The binder, a nanobody, covered a mostly helical face of a type II toxin-antitoxin system RelE/ParE family toxin from Robiginitomaculaceae. That surface mixed hydrophobic and charged side chains, with a tryptophan from a strand alongside the helices.

Target sequence: MRRVKWAEKAEAEFLEAIDYISDDNPNAAEAVRQRIIETANLLGRRPIGRPGRMLNVYEKTVLKTSYILAYEVTDEEINIIRVIHSAQNWTPQNWPKD

Starting nanobody: QVQLQESGGGLVQAGGSLRLSCAASGSIISLYRNTWYRQAPGKQREWVATMVIETVIKYASSVEGRFTLSRDNAKNTVYLQMNSLKPEDTAVYYCNLEKPRADYWGQGTQVTVSS

All structures and changes in binding described here were computed, and none was measured. Residues are numbered sequentially along each chain, without an antibody numbering scheme. Each mutant was compared with the template, meaning the best design up to that point, beginning with the starting nanobody.

## I28R and S30W

Scoring placed the I28R/S30W mutant above the starting design in predicted binding. In CDR1, Ser30 had hydrogen-bonded to target Glu30 and rested against target Arg33. The much larger Trp30 gave up that bond but spread over target Ile18, Ala29, Glu30 and Arg33, while binder Leu31 lost most of its contacts. Arg28 only grazed target Pro26, where Ile28 had packed. The broad indole ring may have supplied the gain, though it was not tested alone. This mutant became the template.

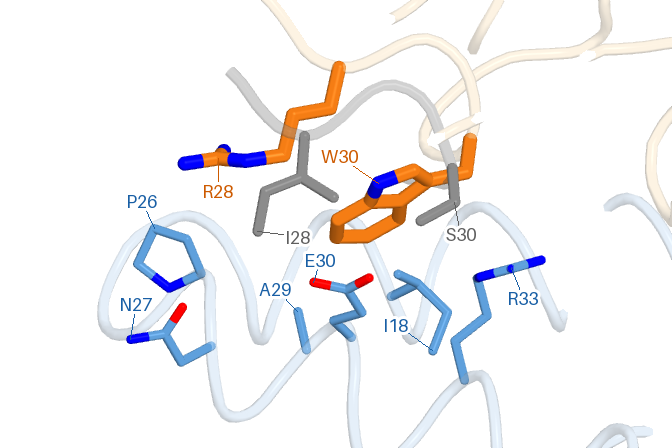
S30W and I28R near target Ile18, Pro26, Glu30 and Arg33, with old side chains in gray, new ones in orange and target residues in blue. Here and below, any dashes link polar atoms that lie close in one sampled model; the description keeps to bonds found in a majority of the models.

## R28T and I53P

The R28T/I53P mutant's predicted affinity sank far below the template's, and no reliable bound arrangement emerged. Arg28 had made little contact, whereas Ile53 in CDR2 had sat against target Trp6, Phe14 and Ile37. Proline offers less hydrophobic reach and constrains the backbone, making it the likelier culprit.

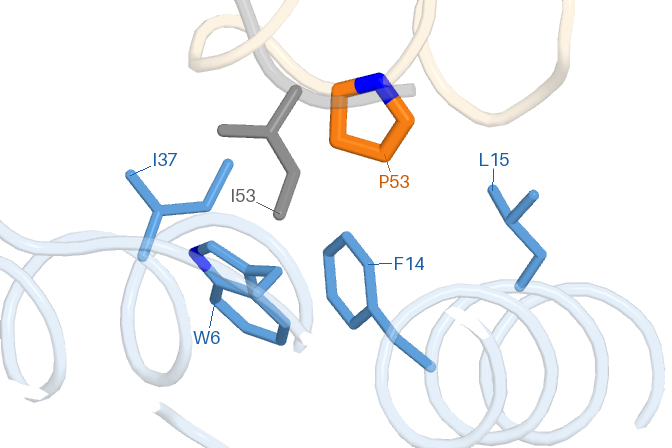
I53P beside target Trp6, Phe14 and Ile37.

## L31M and T55I

Introducing L31M and T55I lowered predicted binding sharply. Met31 kept leucine's contact with target Ile18 and added Ala29. Thr55 had hardly reached target Asn41, while Ile55 met Trp6, Phe14 and Ile37. Meanwhile, binder Trp30 slipped off Ile18 and Ala29, and Val52 off Phe14. These exchanges did not clearly explain so large a drop.

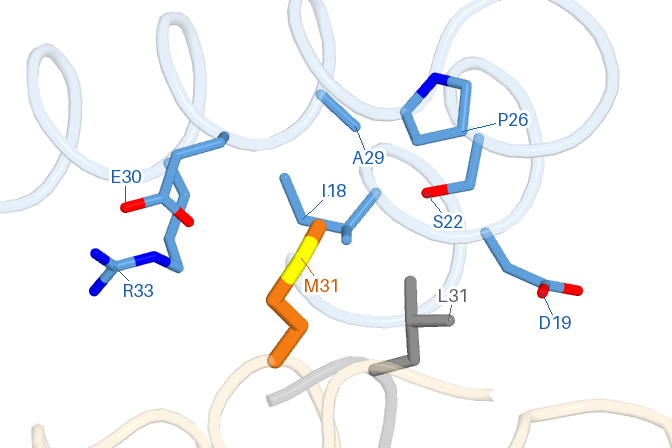
L31M among target Ile18, Ser22, Ala29 and Glu30.

## R28K and V52F

With R28K and V52F, the modelled complex was more stable. Lys28 gained a hydrogen bond to target Asn27 and a salt bridge to Glu30, both absent with arginine. In CDR2, Phe52 kept valine's contacts with target Glu11, Phe14 and Leu15 and extended to Trp6, plausibly filling this largely hydrophobic patch better. Binder Tyr32 also engaged target Asp19, although Lys58 lost its salt bridge to Glu11. Both replacements entered the template.

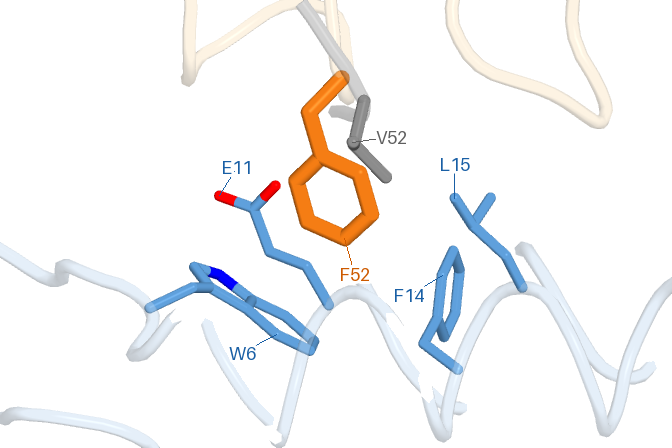
V52F beside target Trp6, Glu11, Phe14 and Leu15.

## R33I and I53A

Together, R33I and I53A were expected to weaken binding greatly, and the mutant could not be placed on the target with confidence. Binder Arg33 had formed salt bridges with target Glu8 and Glu11 and leaned on Leu15. Isoleucine removed that charge, while alanine removed most of the side chain facing target Trp6, Phe14 and Ile37. Either loss could have been responsible.

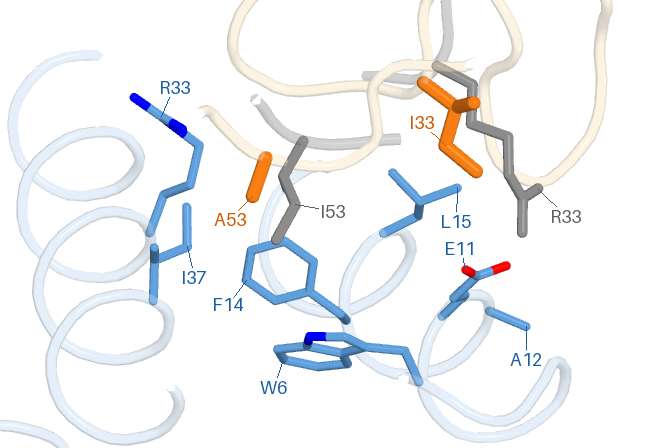
R33I and I53A near target Trp6, Glu11, Phe14, Leu15 and Ile37.

## L31H and I53L

Scoring put L31H/I53L below the template in predicted binding. His31 retained the contact with target Ile18, reached Ala29 and hydrogen-bonded to Glu30, but binder Lys28 and Trp30 lost contacts with that same glutamate. Leu53 touched the same residues as Ile53. The new hydrogen bond may simply have displaced existing interactions, though a poorer fit of leucine could not be excluded.

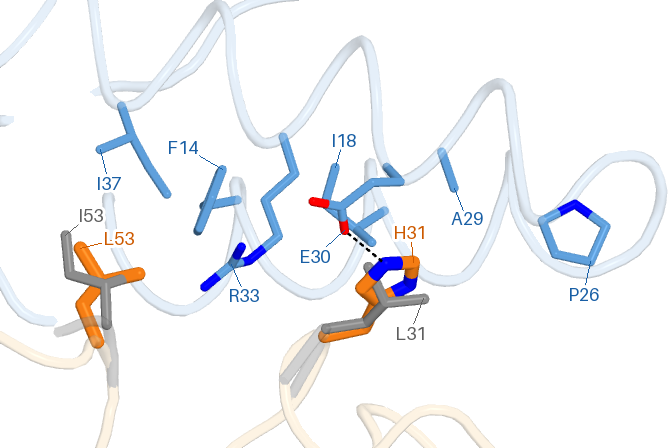
L31H and I53L near target Phe14, Ile18, Ala29, Glu30 and Ile37.

## E54Y and R101Y

The affinity of the E54Y/R101Y mutant probably fell far below the template's, with no dependable model of the complex. Glu54 had formed a salt bridge with target Arg33, which a neutral tyrosine could not replace. Arg101 in CDR3 only brushed target Asp19 in this template. That pointed toward Glu54 as the greater loss, without isolating it.

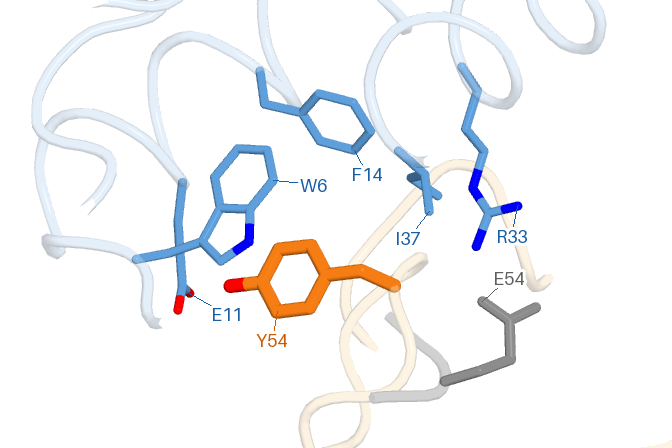
E54Y laid onto the template's pose, near target Trp6, Phe14, Arg33 and Ile37.

## P100S

Introducing P100S left predicted binding about intact. Pro100 in CDR3 had lain against target Leu15, Glu16 and Asp19, while serine scarcely touched Glu16. Binder Lys99 picked up a salt bridge to Asp19, perhaps offsetting this loss and the loss of polar contacts from Lys28 and Tyr32. The template kept proline.

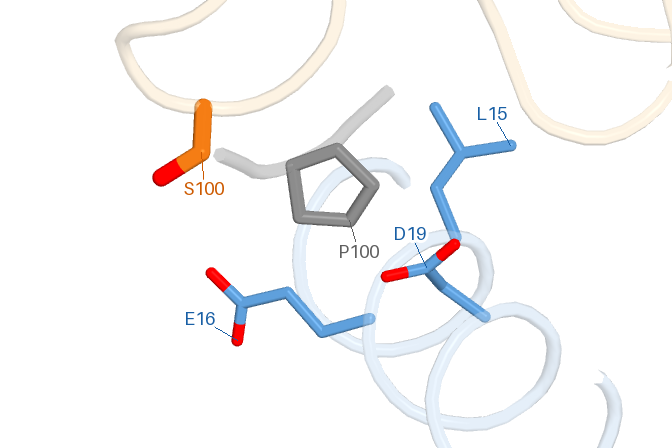
P100S beside target Leu15, Glu16 and Asp19.

## R33Q

Once the binder acquired R33Q, the modelled complex was much less stable. Glutamine still touched target Leu15 and hydrogen-bonded to Glu11, but arginine's salt bridges to Glu8 and Glu11 were gone. The nanobody shifted, and Lys28 and Trp30 lost polar contacts. A neutral hydrogen bond was apparently no substitute for positive charge beside these glutamates.

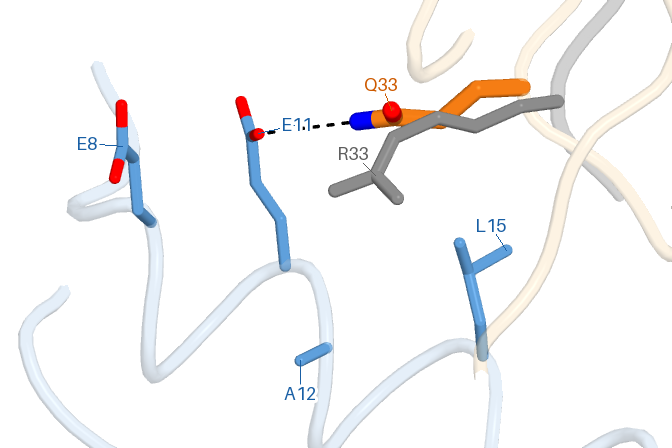
R33Q beside target Glu8, Glu11 and Leu15.

## L31M and F52Y

The L31M/F52Y pair was expected to weaken binding severely, and it yielded no trustworthy placement. Leu31 had touched target Ile18, and Phe52 had lain against Trp6, Glu11, Phe14 and Leu15. Tyrosine's hydroxyl may have been hard to accommodate there. However, Met31 had also appeared in an earlier mutant that fared badly, so the cause stayed open.

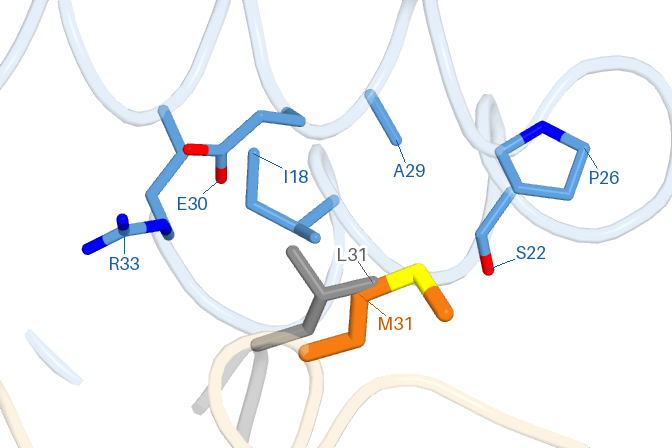
L31M near target Ile18, Ser22, Ala29 and Glu30.

## F52M

Scoring ranked F52M far below the template in predicted binding, with no convincing bound model. This single replacement exchanged the ring against target Trp6 and Phe14 for a flexible chain. Since methionine is also hydrophobic, the result suggested that shape and rigidity mattered here.

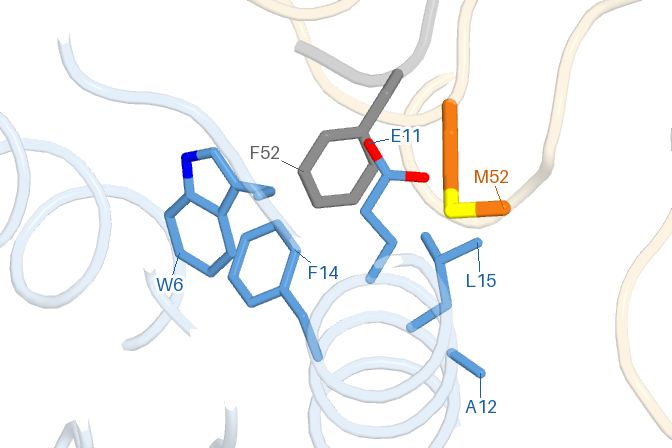
F52M beside target Trp6, Glu11, Phe14 and Leu15.

## L31F and F52V

The L31F/F52V mutant's affinity probably stayed level with the template's. Phe31 reached beyond target Ile18 to Ser22, Ala29, Glu30 and Arg33. Val52 kept Glu11 and Leu15 but lost Trp6 and Phe14, while binder Val56 touched Trp6 and Lys58 regained Glu11. A gain at one site may have cancelled a loss at the other, and the template was unchanged.

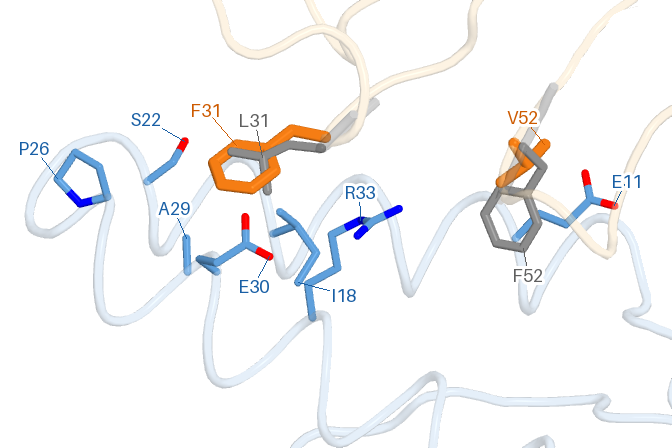
L31F and F52V near target Glu11, Ile18, Ser22, Ala29, Glu30 and Arg33.

## L31Y and P100A

Introducing L31Y and P100A reduced predicted binding. Tyr31 added only target Ser22 to leucine's contact with Ile18, and Ala100 gave up proline's packing on Leu15, Glu16 and Asp19. Binder Lys28, Trp30 and Tyr32 lost hydrogen bonds. Because serine had been tolerated at position 100, tyrosine seemed the likelier cause, perhaps because its hydroxyl kept the ring from settling as phenylalanine's had.

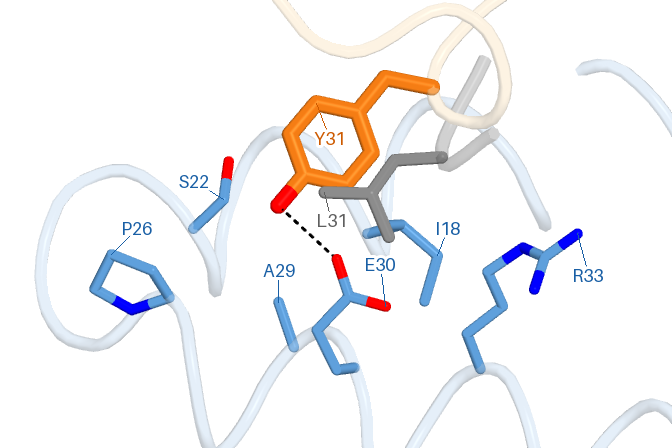
L31Y among target Ile18, Ser22, Ala29 and Glu30.

## Y32L and F52L

With Y32L and F52L, the complex was predicted to be far less stable. Tyr32 had packed against target Asp19 and hydrogen-bonded to it, whereas Leu32 made only glancing contact with Leu15. Leu52 touched the same residues as phenylalanine, though it lacked the flat aromatic face. New salt bridges from binder Lys58 and Lys99 evidently did not compensate, and the two replacements could not be separated.

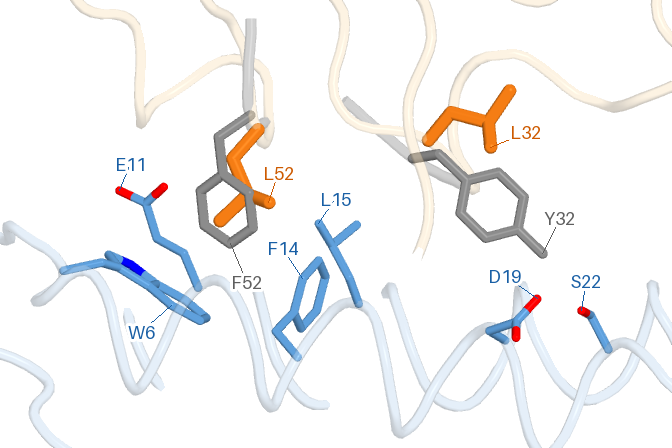
Y32L and F52L near target Trp6, Phe14, Leu15 and Asp19.

## R33K

R33K was expected to leave binding much as it was. Lysine lost the salt bridge to target Glu8 but kept the one to Glu11, along with the contact on Leu15. Set beside the glutamine result, this suggested that positive charge near Glu11 was the main requirement. Arginine stayed in the template.

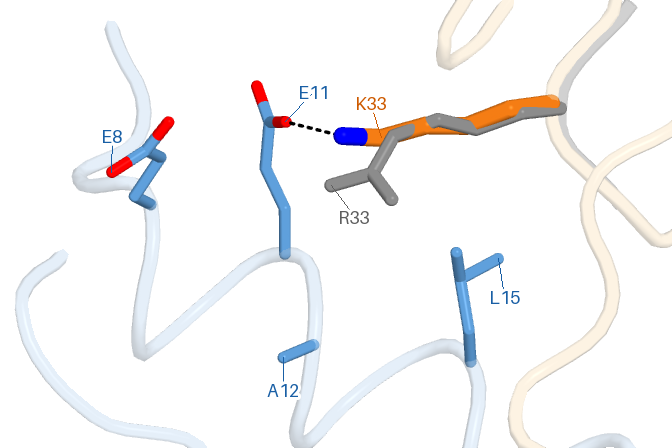
R33K beside target Glu8, Glu11 and Leu15.

## L31F

Scoring placed L31F above the template in predicted binding. Where leucine had met only target Ile18, the ring also covered Ser22, Ala29, Glu30 and Arg33. This wider packing apparently outweighed the loss of binder Lys28's bonds to Asn27 and Glu30. As the same replacement had only broken even alongside F52V, the result also supported phenylalanine over valine at position 52. L31F was kept.

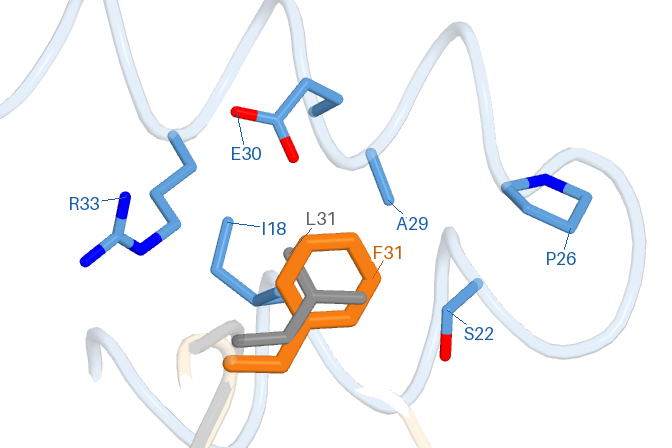
L31F among target Ile18, Ser22, Ala29, Glu30 and Arg33.

## The resulting design and the target's preferences

The best design overall carried I28K, S30W, L31F and V52F. Its predicted binding was far better than that of the starting nanobody, and its interface was modelled with confidence.

Final nanobody: QVQLQESGGGLVQAGGSLRLSCAASGSKIWFYRNTWYRQAPGKQREWVATMFIETVIKYASSVEGRFTLSRDNAKNTVYLQMNSLKPEDTAVYYCNLEKPRADYWGQGTQVTVSS

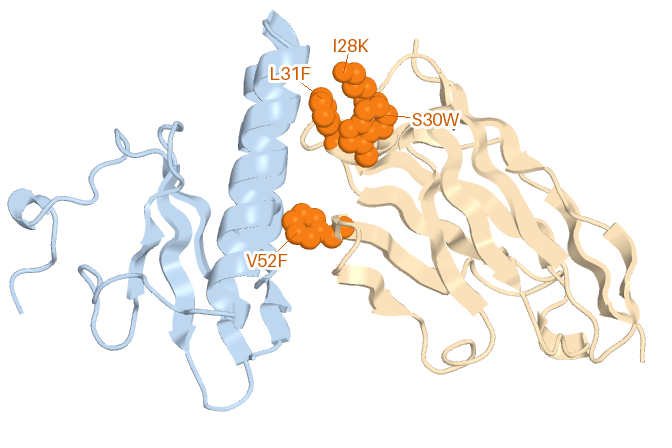
The final complex, with the target in pale blue, the binder in pale orange and side chains that differ from the start as orange spheres.

The predictions favored a phenylalanine on each of two target patches: binder Phe31 across Ile18 and Ala29, and Phe52 against Trp6, Phe14 and Leu15. They also favored a positive side chain, arginine or lysine, at binder position 33 facing target Glu11. With less direct evidence, they supported Trp30 by target Glu30 and Arg33, Tyr32 on Asp19, Ile53 by Trp6 and Ile37, and acidic Glu54 opposite target Arg33. Binder position 100 tolerated serine, and the polar contacts of Lys28 appeared dispensable.

The clearest replacements to avoid were glutamine at binder position 33 and methionine at 52, each predicted to be very damaging alone. Methionine, histidine or tyrosine at 31, tyrosine or leucine at 52, and any change at 32, 53, 54 or 55 appeared only in paired replacements with weaker predicted binding, so they warranted caution without being individually ruled out.